# Fitting a nanobody to a winged helix protein

The surface this nanobody covers is a stretch of β-strand, bordered by loops and helices, where aromatic rings lie among charged side chains. It belongs to the target, a winged helix DNA-binding domain-containing protein from Actinomycetes.

Target sequence: MSDLDPIIHPLNRFKICATLNAFGATQGGEVNREMKFAMLRDRTELSDATLSKQLGALEQAGYVTRFREYGTSRAKDSVWVALTEQGKIAFDGHLAALKALAEG

Starting nanobody: QVQLQESGGGLVQPGGSLRLSCAASGFIFSVQAMYWVRQAPEKGLEWVSTIRSNGRKTYYKDSVKGRFTVSRDNAKNTLYLQMNSLKPEDAAQYYCAKEDWPGGGDDEPSYSRGQGTQVTVSS

A model of the two together, with the target as the first chain:
Amino acid sequence: MSDLDPIIHPLNRFKICATLNAFGATQGGEVNREMKFAMLRDRTELSDATLSKQLGALEQAGYVTRFREYGTSRAKDSVWVALTEQGKIAFDGHLAALKALAEG
Amino acid sequence: QVQLQESGGGLVQPGGSLRLSCAASGFIFSVQAMYWVRQAPEKGLEWVSTIRSNGRKTYYKDSVKGRFTVSRDNAKNTLYLQMNSLKPEDAAQYYCAKEDWPGGGDDEPSYSRGQGTQVTVSS
């Protein structure tokens, strides 16, 4: 039985992981997409500052990865985010633990 | 604590080659996209190359495409830059870098980098 993951349990980090997972923004799975920071922000309804801080905590845990795609010299860069393989596993375990609690 | 240590710079003639290395510690290297940046005297930092965390995609500034190859060894926490066909305009202090949070929004990106390694190209 999976336990709750203390890194993912805070609501904002759960929302981030759930959003990435639902979009298929994961490494090593059948769907290997990335989600732009701006899209993740809009779908989670978080501020830039909050999203950035929460992604930092997830990255430190090894659960997300990002890369910056440099644009033209005068265009904004794009920042892309995905769950790592470890992050996907951790999120699935956390979700299973939540479902078990709701049923018990 | 993030630590990045570049090595492998030196003096070469135009057309020569160098291989730079960067030893990383203090963070989970295998989940980080990594960057090479350089700085010539009296110039700002210039992006050179990007490699994604799993090493499967690489990106290059146009002026170095076909001459430079970035690679990584996640088992050894090491980033590499193979520089071939070096030109005088490639002379610079070279740094390996990772992006720090906050980032991705409107804020200016922030990077951790090492002390750098000097590449000098002279006839």
């Amino acid at each position: 039985m999976s336990d709750l993951d203390p890194i993912i349990h805070p609501l904002n980090r759960f929302k981030i992981c759930a959003t990435l997972n639902a979009f298929g923004a994961t490494q090593g799975g059948e769907v290997n997409r990335e989600m732009k920071f701006a899209m993740l922000r809009d779908r989670t309804e978080l501020s830039d500052a909050t999203l950035s801080k929460q992604l930092g905590a997830l990255e430190q845990a090894g659960y997300v990865t990002r890369f910056r795609e440099y644009g033209t010299s005068r265009a904004k860069d794009s920042v892309w985010v995905a769950l790592t393989e470890q992050g996907k596993i951790a999120f699935d375990g956390h979700l299973a633990a939540l479902k078990a609690l709701a049923e018990g | 604590q993030v630590q990045l240590q570049e090595s492998g710079g030196g003096l070469v003639q135009p057309g020569g080659s160098l291989r730079l290395s960067c030893a990383a510690s203090g963070f989970i290297f295998s989940v980080q996209a990594m960057y090479w940046v350089r700085q010539a005297p009296e110039k700002g930092l210039e992006w050179v190359s990007t490699i994604r965390s799993n090493g499967r995609k690489t990106y290059y500034k146009d002026s170095v495409k076909g001459r430079f190859t970035v690679s990584r060894d996640n088992a050894k926490n090491t980033l590499y830059l193979q520089m071939n066909s070096l030109k005088p305009e490639d002379a610079a202090q070279y740094y390996c870098a990772k992006e720090d949070w906050p980032g991705g929004g409107d804020d200016e990106p922030s990077y951790s980098r090492g002390q750098g390694t000097q590449v000098t190209v002279s006839s």

Numbering runs sequentially along each chain, without an antibody scheme. Every structure and every effect on binding described here is computed, not measured.

At the centre of the site are the target's Thr65, Arg66, Phe67, Arg68 and Tyr70. Of the nanobody's three binding loops, CDR1 lies along this stretch, CDR2 reaches target Gln27 and Glu34, and CDR3 extends to the helix carrying target Ser52. Each trial alters the reference, meaning the best design so far, which at first is the starting nanobody.

## Trial 1: Gln32 to Phe, Gly104 to Tyr, Tyr111 to Trp

In CDR1, Gln32 hydrogen-bonds to target Glu59. In CDR3, Gly104 grazes target Phe37, Arg68 and Val79, and Tyr111 hydrogen-bonds to target Tyr70. What do bigger, aromatic side chains do here?

The variant ranks far lower, and no reliable binding arrangement emerges. Crowding at the glycine is one possible cause, but the substitutions cannot be judged separately.

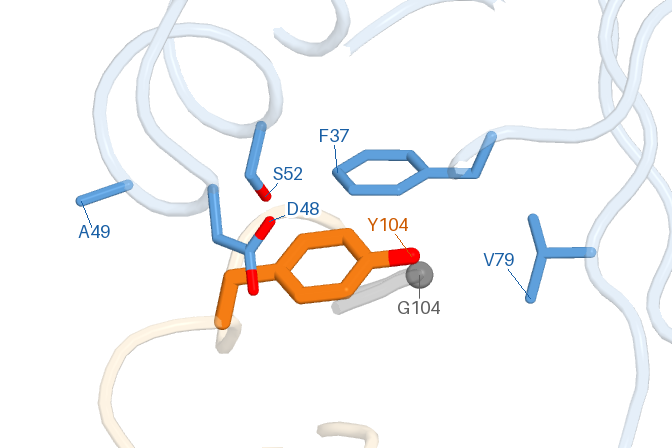
Gly104 to Tyr on the reference pose, with the old residue gray, the new orange, and target Phe37, Ser52 and Val79 among those in blue. Here and below, any dashes link polar atoms that lie close in one sampled model; the discussion ignores those that don't recur across predictions.

## Trial 2: Gly103 to Leu, Pro109 to Gln

The backbone of Gly103 hydrogen-bonds to target Ser52, while Pro109 rests against target Arg68. How does replacing these CDR3 residues fare?

It is predicted to be very harmful, leaving the nanobody's placement uncertain. Glycine permits unusual backbone angles and proline restricts them, so the loop may lose its shape.

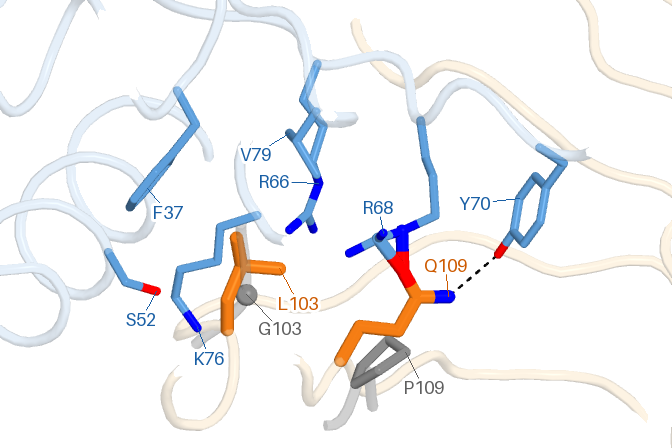
Gly103 to Leu and Pro109 to Gln, with target Ser52, Arg66 and Arg68.

## Trial 3: Ala33 to Asp, Glu99 to Gln

Ala33 in CDR1 touches target Phe67. Glu99 in CDR3 contacts target Arg66 and forms a salt bridge with Arg68. What if one gains a negative charge and the other loses it?

The design badly underperforms in silico and has no dependable pose. Burying a charge against a ring and removing a salt bridge are both plausible costs.

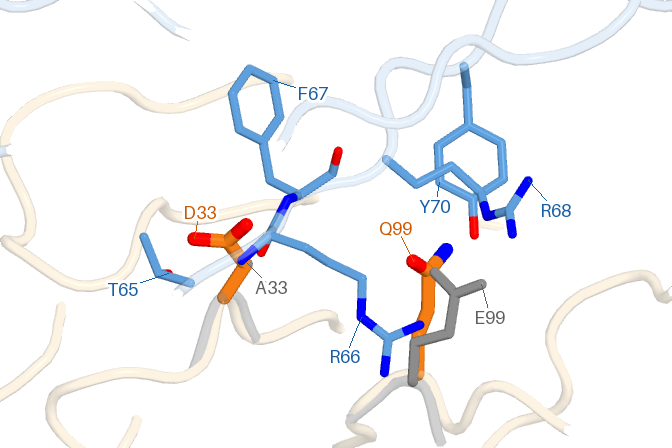
Ala33 to Asp and Glu99 to Gln on the reference pose, with target Arg66, Phe67 and Arg68.

## Trial 4: Tyr35 to Arg, Arg52 to Lys

Tyr35 in CDR1 lies against target Arg68 and Tyr70 and hydrogen-bonds to the Arg68 backbone. Arg52 in CDR2 pairs with target Glu34 and touches Phe67. How do arginine and lysine compare?

The modelled interface improves, and this becomes the reference. Arg35 keeps the backbone bond but leaves Tyr70, while Lys52 keeps its predecessor's contacts. Binder Ile28 now meets target Gln60, and Val31 meets target Glu59. A resettled CDR1 may explain the gain, though neither substitution can be credited alone.

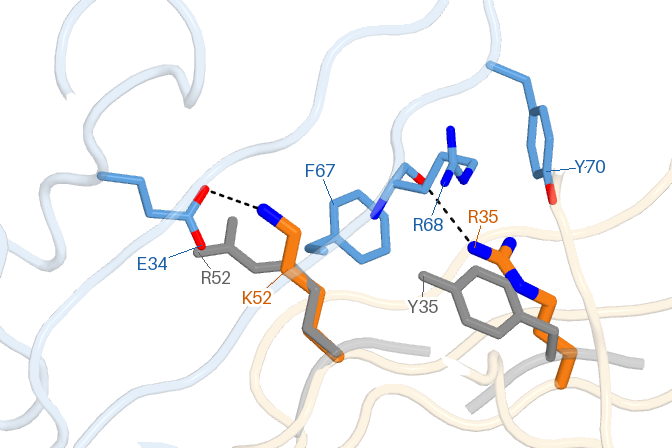
Tyr35 to Arg and Arg52 to Lys, with target Glu34, Phe67, Arg68 and Tyr70.

## Trial 5: Val31 to Leu, Tyr111 to Asn

Val31 in CDR1 nestles against target Glu59, Gly62 and Thr65, its backbone bonded to Thr65. Tyr111 bonds to target Tyr70. What comes of lengthening the first and shortening the second?

The pair is expected to hurt greatly. Without a trustworthy pose the reason is a guess: leucine may fit poorly, or asparagine may fall short of Tyr70.

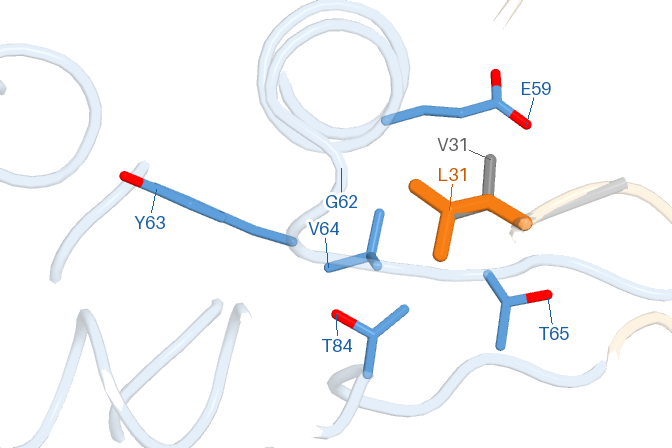
Val31 to Leu on the reference pose, with target Glu59, Gly62 and Thr65.

## Trial 6: Trp101 to Phe

In the current reference, Trp101 of CDR3 lies against target Arg66, Phe67, Arg68 and Val79. How does a smaller ring do?

It ranks lower. Phe101 loses Phe67 while retaining the others, and binder Arg35 picks up target Tyr70. Tryptophan's broader ring system probably covers this patch more fully.

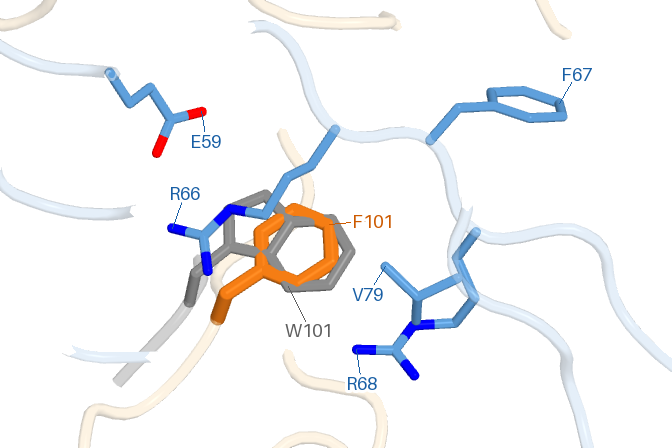
Trp101 to Phe, with target Arg66, Phe67, Arg68 and Val79.

## Trial 7: Asn54 to Glu

Asn54 in CDR2 only brushes target Gln27 and Asn32. Does a longer, acidic side chain make a difference?

The substitution is predicted to be harmless but brings no gain, so the reference stays. Glu54 settles against Gln27, a contact perhaps too peripheral to matter.

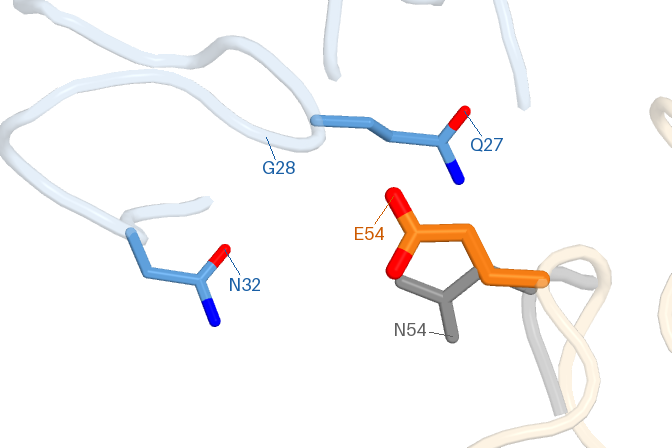
Asn54 to Glu, with target Gln27, Gly28 and Asn32.

## Trial 8: Ile28 to Tyr, Trp101 to Asn, Tyr111 to Arg

Ile28 in CDR1 touches target Gln60, Trp101 covers the central strand, and Tyr111 bonds to target Tyr70. What if CDR1 gains an aromatic residue while CDR3 trades these two for polar ones?

This design ranks far below the reference and cannot be placed with confidence. Losing the tryptophan probably contributes, given trial 6, but the other substitutions may too.

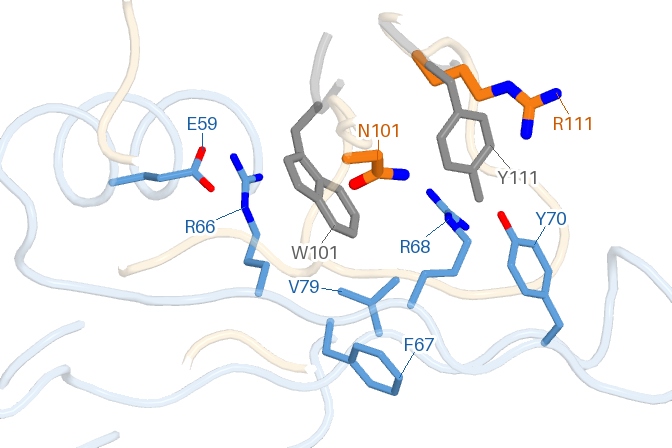
Trp101 to Asn and Tyr111 to Arg on the reference pose, with target Arg66, Phe67, Arg68 and Tyr70.

## Trial 9: Pro102 to Ser

Pro102 in CDR3 makes no lasting contact with the target. What does serine do in its place?

It outperforms proline in silico and joins the reference. Ser102 likewise has no firm partner, although binder Arg35 gains contact with target Tyr70. The contacts explain little here; a freer backbone may let the loop settle.

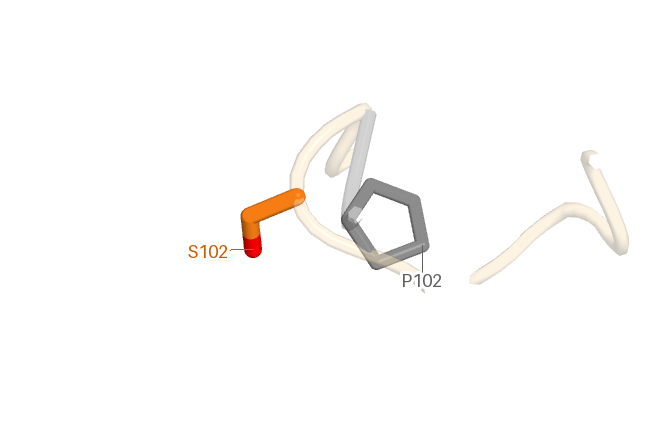
Pro102 to Ser, with no target residue near enough to draw.

## Trial 10: Gln32 to Phe, Ser53 to Asn

Gln32 now just skims target Glu59, while Ser53 in CDR2 hydrogen-bonds to target Gln27 and Thr65. How do larger residues fare?

Together they are expected to help, and both are carried forward. Phe32 leans on Glu59, and Asn53 keeps the Gln27 bond while resting against Thr65. Fuller packing at either position could be responsible. Phe32 was also part of trial 1, so a losing combination need not condemn each member.

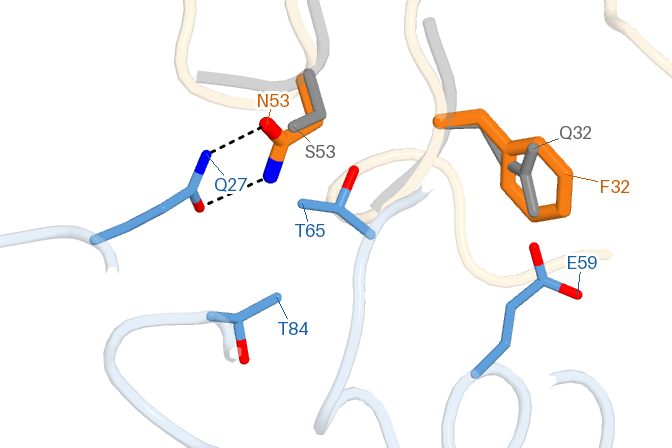
Gln32 to Phe and Ser53 to Asn, with target Gln27, Glu59 and Thr65.

## Trial 11: Arg35 to Leu, Tyr59 to Ser, Gly105 to Ala

Arg35 bonds to the backbone of target Arg68 and touches Tyr70. Tyr59 in CDR2 lies on target Phe67, and Gly105 in CDR3 grazes target Phe37, Arg68 and Val79. What follows from shrinking two residues and enlarging the third?

The variant ranks higher and becomes the reference. Leu35 loses the bond but touches Tyr70, joined by framework Trp47. Ser59 leaves Phe67, which binder Lys57 now contacts. Ala105 meets target Asp77 and Ser78 and bonds to Arg68 through its backbone, while binder Glu108 forms a salt bridge with target Arg74. These gains seem to outweigh the losses, including Ile28's contact with target Gln60, but no single substitution is isolated.

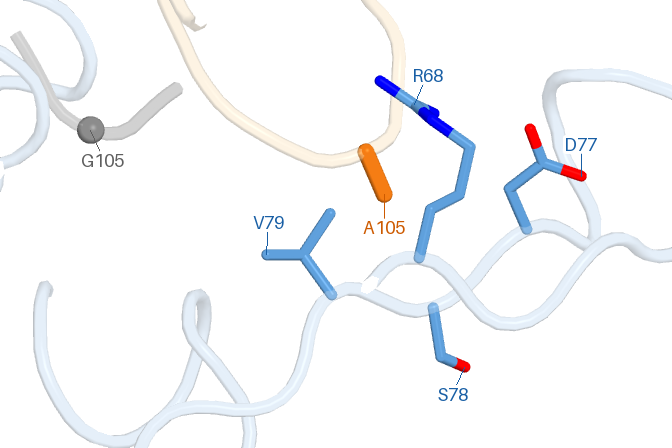
Gly105 to Ala, the old binder laid onto the new pose, with target Arg68, Asp77 and Ser78.

## Trial 12: Thr50 to Trp, Gly103 to Leu, Ala105 to Tyr

Thr50 in CDR2 lightly contacts target Arg68 and Tyr70. Gly103 bonds to target Ser52, and Ala105 meets target Arg68, Asp77 and Ser78. What does added bulk bring?

The modelled interface deteriorates. Trp50 reaches target Phe67, Glu69, Tyr70 and the Arg68 backbone, and Tyr105 shifts to target Phe37 and Val79. However, the backbone bonds from positions 103 and 105 vanish, as does the Glu108 salt bridge. The bulk may displace CDR3, costing more than the new contacts return.

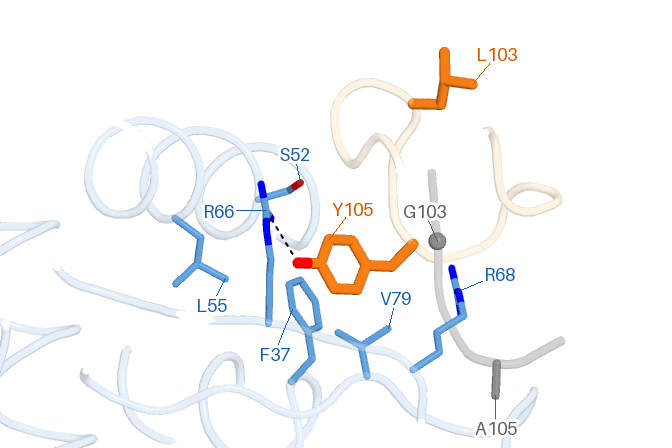
Gly103 to Leu and Ala105 to Tyr, the old binder laid onto the new pose, with target Phe37, Ser52 and Val79.

## Trial 13: Arg56 to Ser, Glu99 to Gln, Trp101 to Gln

Arg56 in CDR2 has no regular target partner, Glu99 pairs with target Arg68, and Trp101 covers the central strand. How do neutral polar residues compare?

They underperform by a wide margin in silico. Ser56 stays unengaged, Gln99 only skims target Arg68 and Tyr70, and Gln101 loses hold of the target. Giving up both charge pairing and aromatic packing around Arg68 is the likely cause.

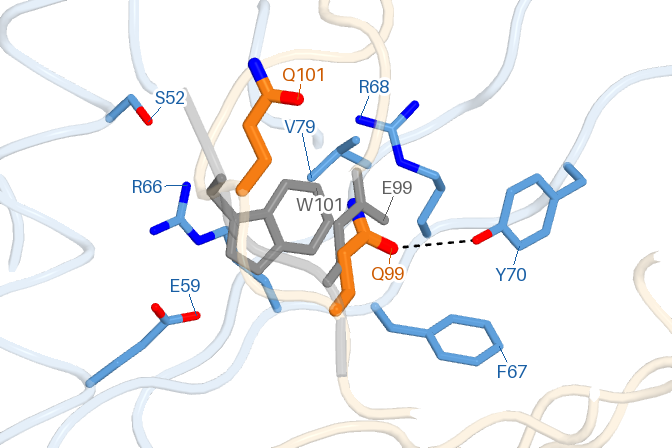
Glu99 to Gln and Trp101 to Gln, with target Arg66, Phe67, Arg68 and Tyr70.

## Trial 14: Phe32 to Tyr

Phe32 leans on target Glu59. Does adding a hydroxyl matter?

The two designs rank about level, and the reference keeps phenylalanine. Tyr32 makes the same contact, suggesting that the hydroxyl adds little to the ring.

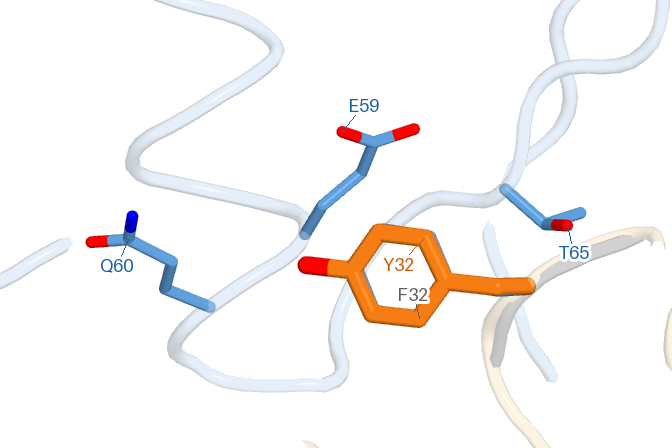
Phe32 to Tyr, with target Glu59, Gln60 and Thr65.

## Trial 15: Glu99 to Tyr, Asp107 to Ile

Both CDR3 acids engage target Arg68, Glu99 by a salt bridge and Asp107 through its backbone. What happens without their charges?

The change is predicted to be harmful. Tyr99 lies against Arg68 and bonds to target Tyr70, and Ile107 keeps the backbone bond. The salt bridges from binder positions 99 and 108 are gone, which suggests that this arginine-rich surface prefers charge pairing there.

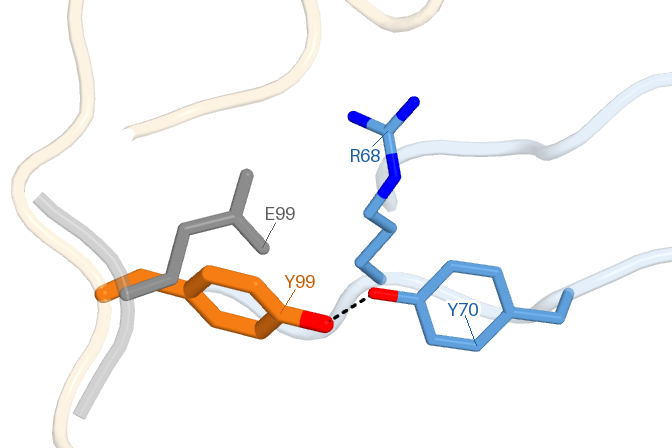
Glu99 to Tyr, with target Arg68 and Tyr70.

## Trial 16: Lys52 to Arg, Gly103 to Tyr

Binder Lys52 pairs with target Glu34 and touches Phe67, while Gly103 bonds to target Ser52. What comes of restoring arginine and putting a ring in place of glycine?

The design ranks lower. Arg52 repeats the lysine's contacts, and Tyr103 trades the Ser52 bond for contact with target Lys53. Binder Asp107 and Glu108 lose their bonds to target Arg68 and Arg74, so a disturbed CDR3 seems likely, though arginine may contribute.

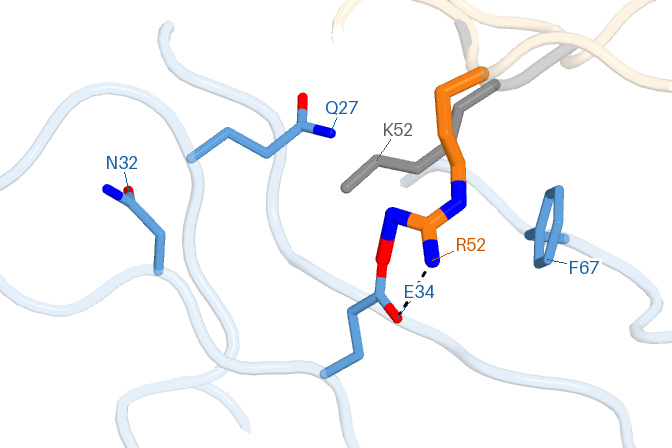
Lys52 to Arg, with target Glu34 and Phe67.

## Trial 17: Asn53 to Ser, Pro109 to Asp

Asn53 contacts target Gln27 and Thr65, and Pro109 rests against target Arg68. What if serine returns and an acid is placed near that arginine?

The modelled interface deteriorates sharply. Ser53 recovers its original hydrogen bonds, but Asp109 finds no stable partner. Binder Gly103 loses its bond to target Ser52, and binder Asp106 approaches the like-charged target Asp48. Since earlier references carried Ser53, suspicion falls mainly on losing the proline that may brace CDR3.

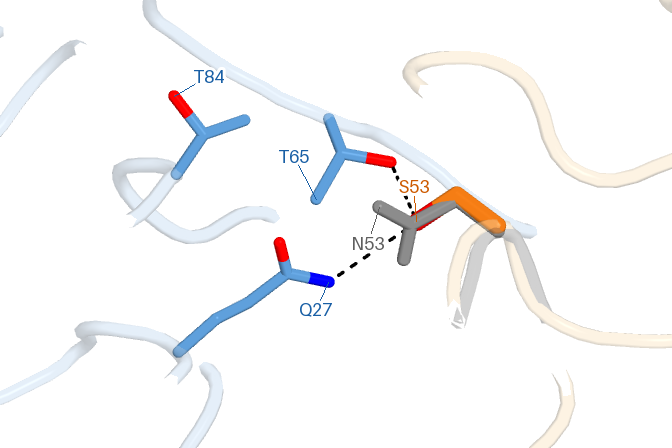
Asn53 to Ser, with target Gln27, Thr65 and Thr84.

## Trial 18: Trp101 to Asp, Ser102 to Val

Trp101 spans target Arg66, Phe67, Arg68 and Val79, while Ser102 brushes target Ala49 and Ser52. How does an acid near the arginines do, with valine beside it?

The combination is expected to hurt severely. Asp101 makes a backbone bond to Arg66 but no salt bridge. Val102 touches target Leu55 and Arg66 and takes over Gly103's bond to Ser52. Complementary charge apparently does not replace the broad ring.

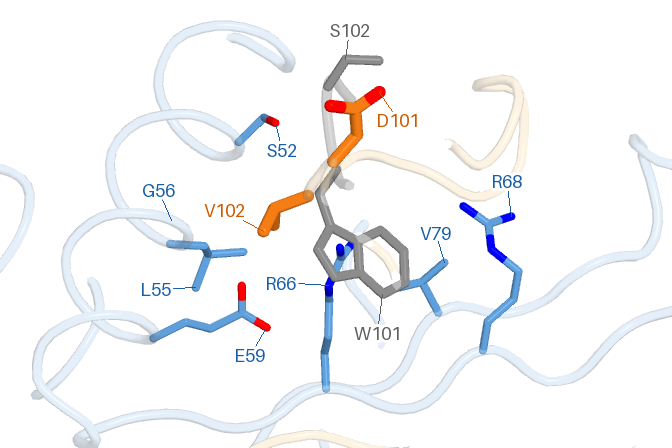
Trp101 to Asp and Ser102 to Val, with target Ser52, Leu55, Arg66 and Arg68.

## The resulting design

The best design is the reference from trial 11, which ranks far higher than the start and has a confidently predicted interface. Relative to the start, it carries Gln32 to Phe, Tyr35 to Leu, Arg52 to Lys, Ser53 to Asn, Tyr59 to Ser, Pro102 to Ser and Gly105 to Ala.

Final sequence: QVQLQESGGGLVQPGGSLRLSCAASGFIFSVFAMLWVRQAPEKGLEWVSTIKNNGRKTSYKDSVKGRFTVSRDNAKNTLYLQMNSLKPEDAAQYYCAKEDWSGGADDEPSYSRGQGTQVTVSS

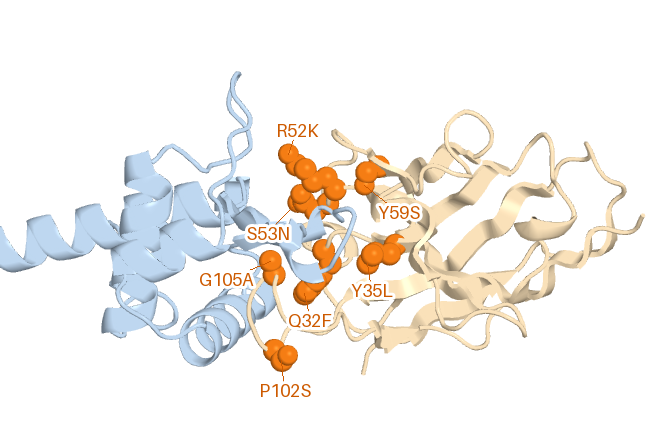
The whole final complex, with the target pale blue, the binder pale orange and the substituted side chains as orange spheres.

## What this target wants from a binder

The predictions favor broad coverage of the target's central strand. The clearest case is tryptophan at binder position 101, where even phenylalanine falls short. Around it, the preferred design sets Ala33 against target Phe67, and Leu35, Trp47 and Tyr111 around target Tyr70. Val31 and an aromatic residue at 32, either phenylalanine or tyrosine, meet target Glu59.

They also favor specific polar partners: binder Glu99 for target Arg68, Glu108 for target Arg74, Lys52 for target Glu34 and Asn53 for target Gln27. CDR3 does best with small residues at 102, 103 and 105 (serine, glycine and alanine) and proline at 109, probably because these let its backbone bond to the target.

The predictions argue against shrinking Trp101, neutralizing Glu99, adding bulk at 103, and replacing Pro109 or Tyr111. Apart from Trp101, these warnings rest on combined substitutions and are less certain. Throughout, a new contact has to be weighed against those it displaces elsewhere in the interface.